The target is a bacterial DapH/DapD/GlmU-related protein, possibly a single domain of it: MWITKPQNSEQRKKLDENQHLIYQLNNGDFGPDEVRQKIAKITGRKIPESTIIRLPWYCDSGINIQIGENVLINIACIFNDLGGIRIEDNVLIGPGARLLTVNHPLDAKARRENTWNLELKPIHIKENAWIGSGATILPGVTVGKNAVVAAGAVVSKDVPDNTVVAGVPATIIKKGD

The starting design is a 67-residue minibinder: SSSEEDEEELARMKQRFAEKALKKGMTEEAVKALLAQLANNIAAQGITDPKEMLEIMAVYEEFYAGD

The predicted pose of the binder on its target:
């Protein structure tokens, strides 16, 4: 569990640049190769030619995002990535899904005192997983290989390989082999 | 081991992390920003002990530059 204070000059410089790039990305008319190139500037990692990211697409910093081969990220997804997001090969992410890696403190005093504390926990979406439309993946969750997160689910716990989860909070509704 | 050995090992860890990240195709700019972010996150937790830093950096290396 990590707690973050105000950023140093190198981190702030890249994040400020990425704010401009995200705006330009979502307000321009670009072909698929250009979209991948612009997102690669934001993430600092090449986006595989087999991967499609549809716009609009939103992220916090962008530099904490890893995306594998043959991934589809559909429209209006939000990657709140300060805590780290790793997406393996062949993952499908439906429209409006939210991958959230940041919490504010539950203690009300701590939220607004002079120390700006954030709880950061990574998200890992494993190979061939399917994240349904409008689903929310909460900080620290691993979604297992071939797992399915039903549309609109709010996932607060790891999803085992080959399972289907649904609901708010999400629970297992189908186990794999 | 001594704190000097731990600090040398931390420096080697950071160098290995950067080399692995570059090999995986991260840009030099993004690697610098990422390492700066991770250092800030460690400092924000009040962690100053090199052994603890090594443990945390190993977790980060696996997440960001691991297979």
């Amino acid at each position: 569990m990590w707690i973050t204070k105000p950023q140093n000059s190198e981190q702030r410089k890249k994040l400020d640049e990425n704010q401009h790039l995200i705006y330009q990305l979502n307000n321009g008319d670009f072909g698929p190769d250009e979209v991948r190139q612009k997102i690669a500037k934001i993430t600092g990692r090449k986006i595989p030619e087999s991967t499609i990211i549809r716009l609009p697409w939103y992220c916090d910093s962008g530099i904490n995002i890893q995306i594998g081969e043959n991934v589809l990220i559909n429209i209006a997804c939000i990657f709140n990535d300060l805590g780290g997001i790793r997406i393996e090969d062949n993952v499908l992410i439906g429209p409006g899904a939210r991958l959230l890696t940041v919490n504010h403190p539950l203690d009300a005093k701590a939220r607004r005192e002079n120390t700006w504390n954030l709880e950061l926990k990574p998200i890992h979406i494993k190979e061939n997983a399917w994240i349904g439309s409008g689903a929310t993946i909460l900080p620290g969750v691993t979604v297992g290989k071939n797992a399915v997160v039903a549309a609109g689910a709010v996932v607060s716990k790891d999803v085992p390989d080959n399972t289907v989860v649904a609901g708010v909070p999400a629970t297992i509704i189908k186990k794999g082999d | 081991s001594s704190s000097e050995e731990d600090e040398e090992e931390l420096a080697r860890m950071k160098q290995r992390f950067a080399e692995k990240a570059l090999k995986k195709g991260m840009t030099e700019e993004a690697v610098k920003a990422l390492l700066a972010q991770l250092a800030n996150n460690i400092a924000a937790q009040g962690i100053t002990d090199p052994k603890e830093m090594l443990e945390i950096m190993a977790v980060y290396e696996e997440f960001y530059a691991g297979d």

The site takes in the target's N-terminal strand (Met1 to Ile3), the loop and helix that follow, and a neighboring surface including Gly44, Arg45, Asn64, Arg86 and Pro122. The binder meets it with helices 2 and 3 and adjoining loops. All structures and binding effects here come from computation, not measurement. Each mutant is compared with the baseline, the best design so far.

What does A44G + Y64W do? Binder Ala44 rests on target Thr4 and Lys5, while Tyr64 hydrogen-bonds to target Asn64 and, through its backbone, Arg45.

Result: The mutant scores far below the baseline and cannot be placed reliably. Glycine may loosen helix 2, or losing the tyrosine hydroxyl may cost a bond.

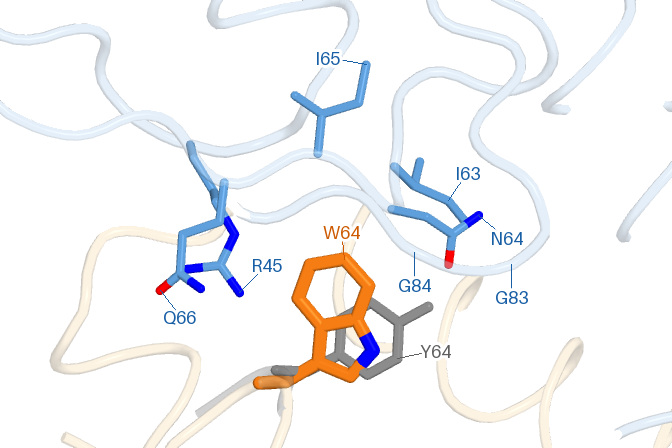
Y64W near target Arg45, Asn64 and Gln66, with the old side chain gray, the new one orange and target residues blue. Each close-up shows one of several predicted models, with close polar atoms joined by dashes; the text goes by what most predictions agree on, which may be fewer bonds.

How does A36T + Q37Y fare? On helix 2, Ala36's backbone bonds to target Asn8, and Gln37 bonds to target Gln11 and Asn64.

Result: It ranks far lower, with an uncertain binding mode. A rigid ring probably cannot reproduce glutamine's bridge, though threonine may share the blame.

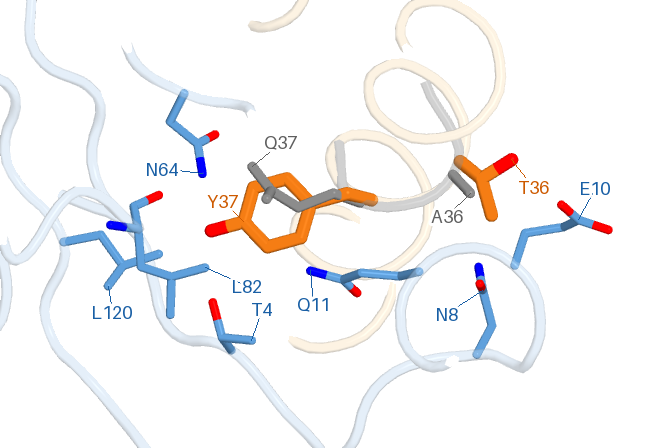
A36T + Q37Y, overlaid on the baseline pose, near target Asn8, Gln11 and Asn64.

What about A44S + F63W? Ala44 lies against target Thr4 and Lys5, and helix 3's Phe63 covers target Gly84 to Arg86 and Pro122.

Result: This pair scores higher and becomes the baseline. Ser44 touches target Ile3 and bonds to the Thr4 backbone. Trp63 trades target Gly84 and Ile85 for His124, while Gln45 leaves target Trp2. Either the added hydroxyl or the broader ring could explain the gain.

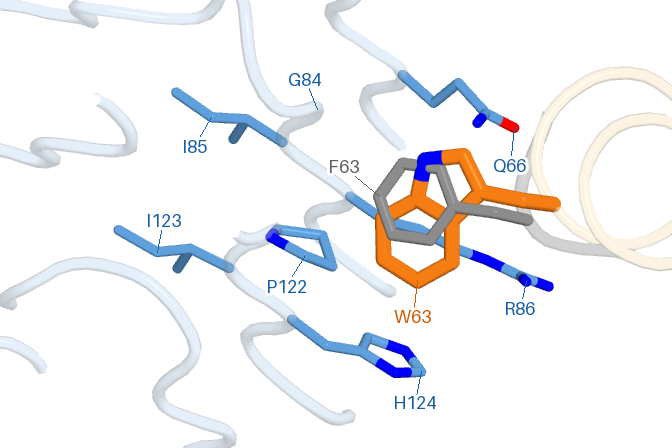
F63W beside target Arg86, Pro122 and His124.

How does Q37N + W63F compare? Gln37 links target Gln11 and Asn64, and Trp63 lies on target Arg86, Pro122 and His124.

Result: It is far inferior by the score, and no dependable complex emerges. Phenylalanine was accommodated in the starting design, so suspicion falls on asparagine, perhaps too short to bridge.

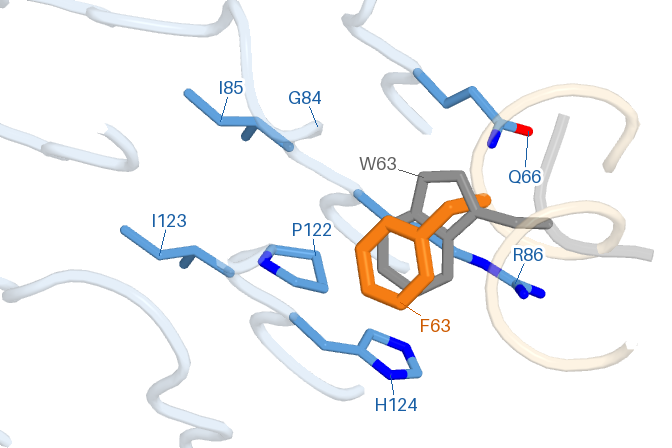
W63F beside target Gly84, Arg86 and Pro122.

What follows from A30L + N40S? On helix 2, Ala30 sits against target Gly44, and Asn40 only grazes target Lys5 to Asn8 and Gln11.

Result: The mutant ranks far lower, its position unresolved. A close approach to glycine may leave no room for leucine, although serine's effect is not separated.

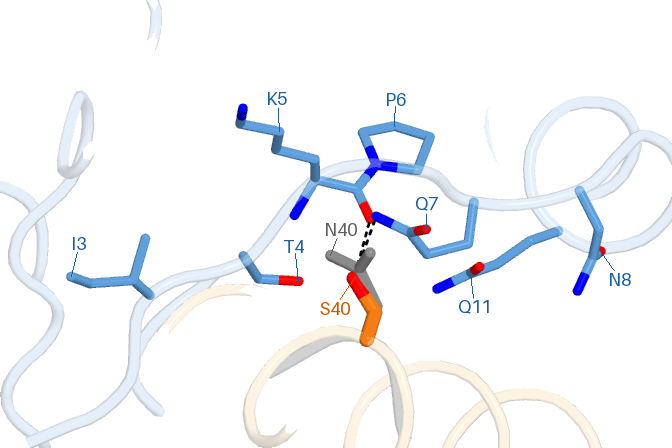
N40S near target Thr4, Lys5 and Asn8.

What does V31I + Q45N do? Both are on helix 2, where Val31 has no consistent target contact and Gln45 touches target Met1.

Result: It scores about level, and the baseline stays. Ile31 still has no steady partner. Asn45 rests on target Trp2 and bonds to its backbone, for no evident net gain.

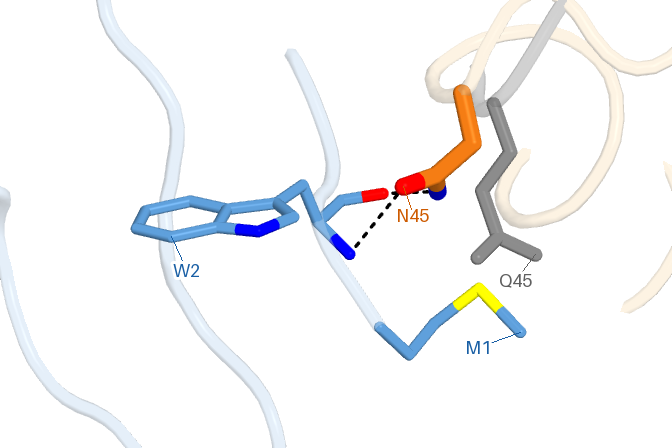
Q45N beside target Met1 and Trp2.

And T27L + Q45K? Thr27, in the loop before helix 2, touches target Gly44 and shares a backbone hydrogen bond with it. Gln45 contacts target Met1.

Result: The pair is expected to hurt. Leu27 keeps the bond and reaches target Lys41, Lys45 stays on Met1, and Leu34 gains target Ile63. These contacts do not explain the decline.

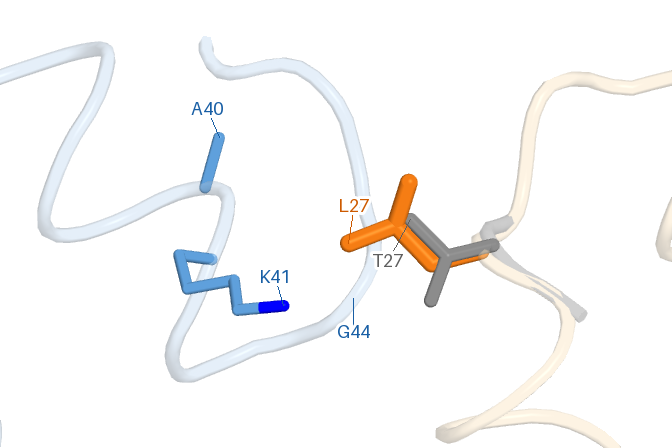
T27L near target Lys41 and Gly44.

How does G25Q + A30D fare? The loop residue Gly25 brushes target Gly44 and Arg45, and Ala30 nestles against Gly44.

Result: It scores far below the baseline, without a trustworthy placement. Like leucine, aspartate may crowd position 30, or the loop may need glycine's flexibility.

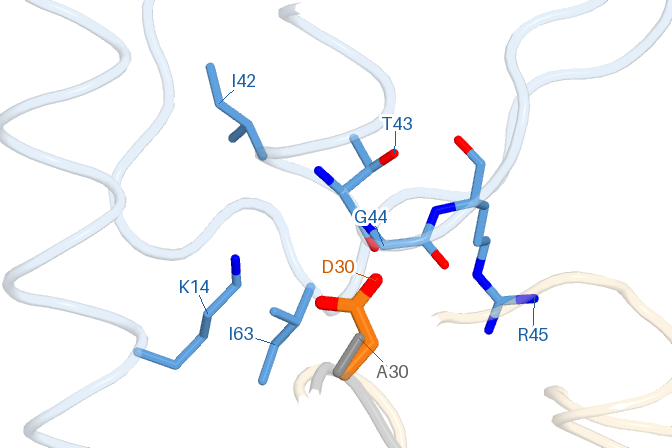
A30D, overlaid on the baseline pose, near target Thr43, Gly44 and Arg45.

What comes of Q45I + W63T? Gln45 touches target Met1, while Trp63 spans target Arg86, Pro122 and His124.

Result: It is far inferior by the score, and its docking is uncertain. Threonine probably cannot cover the surface that a ring does, though isoleucine may also contribute.

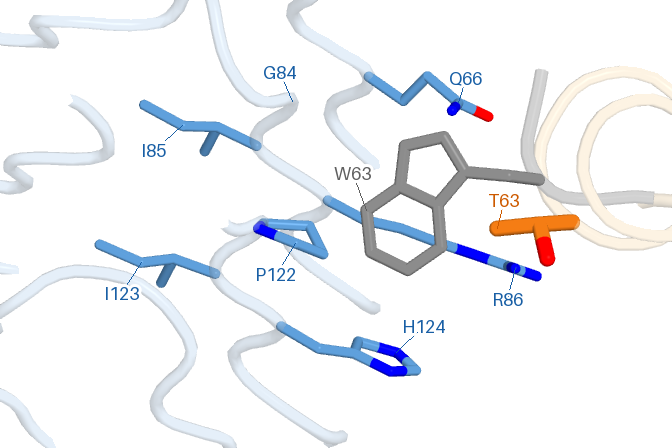
W63T, overlaid on the baseline pose, near target Arg86, Pro122 and His124.

What does E62M + D67S do? Helix 3's Glu62 has no lasting target contact, and the terminal Asp67 bonds through its backbone to target Arg86.

Result: The mutant ranks lower. Both new residues merely skim Arg86, and the bond is gone. Removing two acidic side chains near an arginine may weaken the predicted attraction.

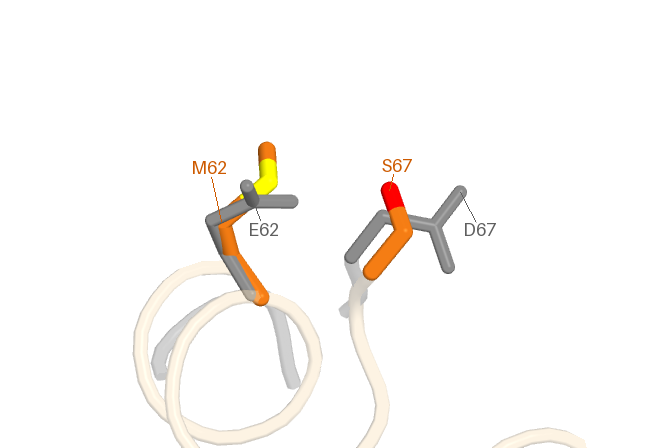
E62M + D67S, with no target residue close enough to draw.

How about T27R + S44I? Thr27 pairs with target Gly44, and Ser44 touches target Ile3 and bonds to the Thr4 backbone.

Result: It scores below the baseline. Arg27 keeps its backbone bond and adds target Lys41, while Ile44 contacts target Leu118 instead. The binder shifts, bringing Leu34 and Gln37 onto target Ile63 but breaking Glu29's salt bridge to target Lys14. Replacing a small hydroxyl with branched bulk may drive that movement.

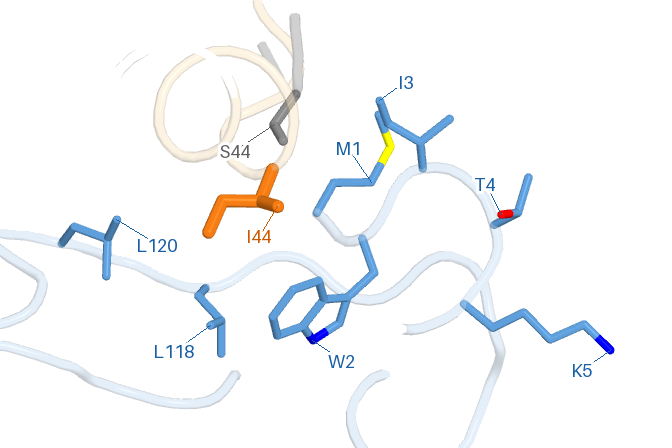
S44I near target Ile3, Thr4 and Leu118.

What happens with A33I + Y64M? Helix 2's Ala33 rests on target Lys14, and Tyr64 both contacts and hydrogen-bonds to target Asn64.

Result: It ranks far lower, with no convincing binding mode. Isoleucine may crowd Lys14, and methionine, like tryptophan, lacks tyrosine's hydroxyl. Neither substitution is isolated.

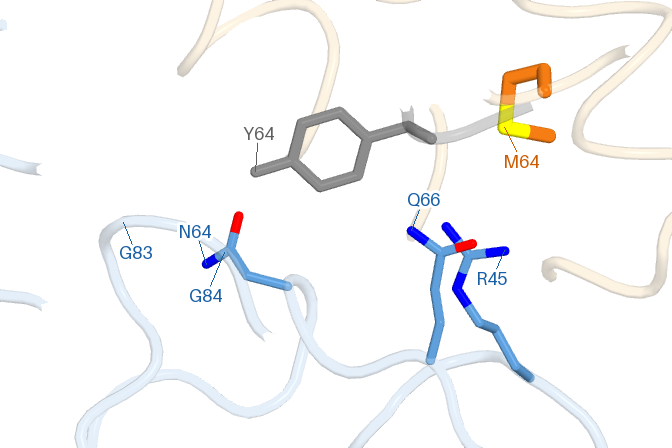
Y64M, overlaid on the baseline pose, near target Arg45, Asn64 and Gln66.

How does E29D + W63F compare? Helix 2's Glu29 forms a salt bridge with target Lys14, close to the like-charged Glu17. Trp63 covers target Arg86, Pro122 and His124.

Result: The score is essentially unchanged, as is the baseline. Asp29 keeps the salt bridge, and Phe63 exchanges target His124 for Gly84. Either ring appears acceptable, which further implicates Q37N in the earlier loss.

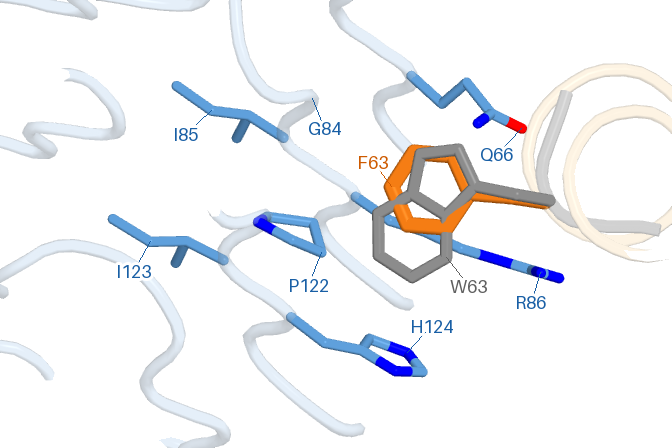
W63F near target Gly84, Arg86 and His124.

What does T27Q + K32M do? Thr27 bonds backbone to backbone with target Gly44, and helix 2's Lys32 lightly touches target Glu10.

Result: The pair is expected to hurt greatly. Both contacts persist and Leu34 gains target Ile63, so contacts offer little explanation. Lost charge attraction to Glu10 is one possibility. Another is that threonine stabilizes the start of helix 2, since every mutant replacing it ranks lower.

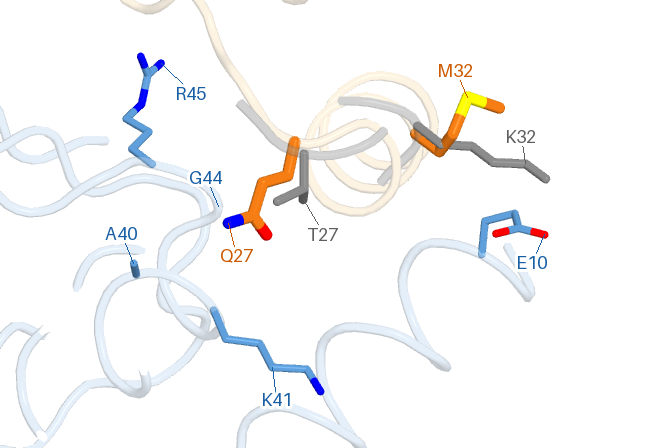
T27Q + K32M near target Glu10, Lys41 and Gly44.

And E29Y + A36L? Glu29 pairs with target Lys14, and Ala36's backbone bonds to target Asn8.

Result: It scores far below the baseline and cannot be positioned with confidence. Tyrosine cannot form the salt bridge, and leucine may suit these polar surroundings poorly.

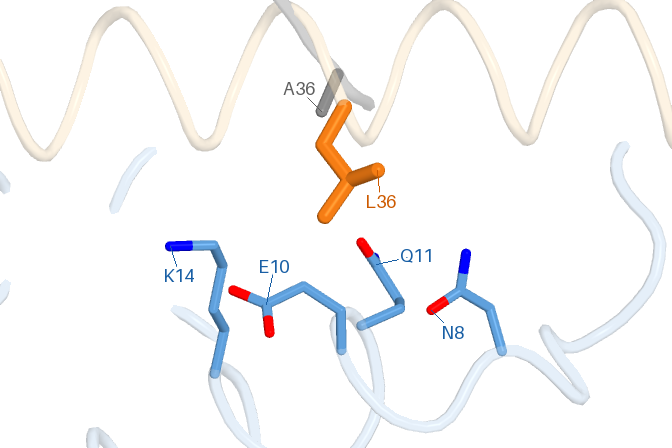
A36L near target Asn8, Glu10 and Gln11.

How does A36D + N41I fare? Ala36 bonds to target Asn8, while Asn41, further along helix 2, lies on target Met1 and Ile3.

Result: It is superior by the score and becomes the baseline. Asp36 bonds to the backbone of target Glu10 and Gln11, plausibly capping the start of that helix, where free amide groups welcome a carboxylate. Ile41 gives Met1 and Ile3 a nonpolar partner. Elsewhere, Leu34 meets target Ile63, Asn40 meets Ile3, and Gln37 bonds to the target Leu82 backbone. Either substitution could be responsible.

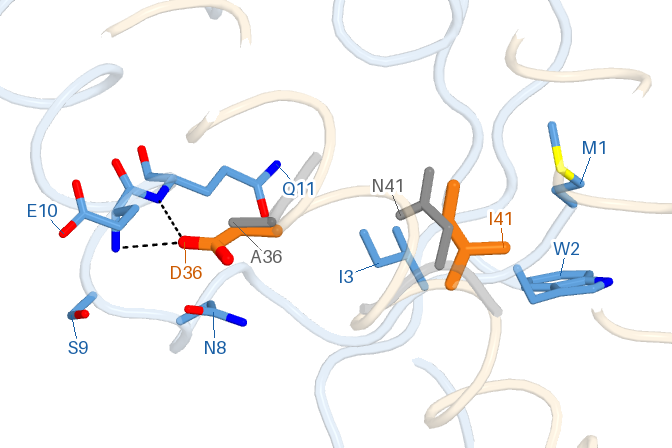
A36D + N41I near target Met1, Ile3, Glu10 and Gln11.

What does I41M + Q45N do? Ile41 contacts target Met1 and Ile3, and Gln45 now touches target Met1 and Trp2, bonding to the latter's backbone.

Result: The mutant ranks higher and is kept. Both positions retain their partners, while Asp36 gains target Ser9 and Ile56 gains Met1. Flexible methionine may fit better than isoleucine. The earlier level result with Q45N hints at that, but involved a different background.

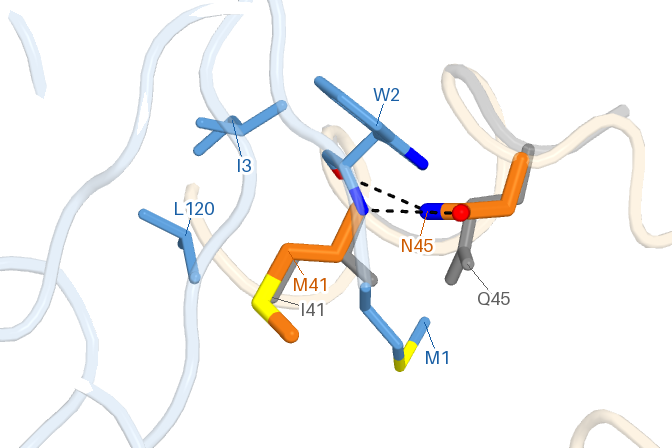
I41M + Q45N beside target Met1, Trp2 and Ile3.

The best design overall carries A36D + N41M + A44S + Q45N + F63W and scores far above the start, with a confidently predicted interface: SSSEEDEEELARMKQRFAEKALKKGMTEEAVKALLDQLANMIASNGITDPKEMLEIMAVYEEWYAGD

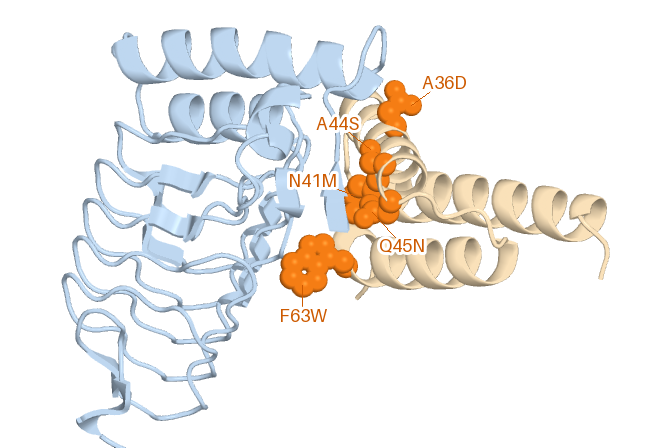
The final complex, with the target pale blue, the binder pale orange and side chains differing from the start as orange spheres.

What does this target want from a binder? With the caution that every substitution was tested in a pair, the predictions favor a helix 2 that meets the target's N-terminal strand with nonpolar Met41, small hydrogen-bonding Ser44 and an amide at 45. They favor Asp36 at the start of the target's Glu10 helix, Gln37 reaching between target Gln11 and Asn64, and an acidic residue at 29 facing target Lys14. On helix 3, they favor an aromatic ring at 63 over target Arg86 and Pro122, and Tyr64 bonded to target Asn64.

The predictions argue against enlarging the binder's Ala30, Ala33 or Ser44, shortening Gln37, replacing Thr27, or removing the charges near target Glu10 and Arg86. Extra contacts alone are a poor guide, since Leu34 reaches target Ile63 in both higher- and lower-ranking mutants.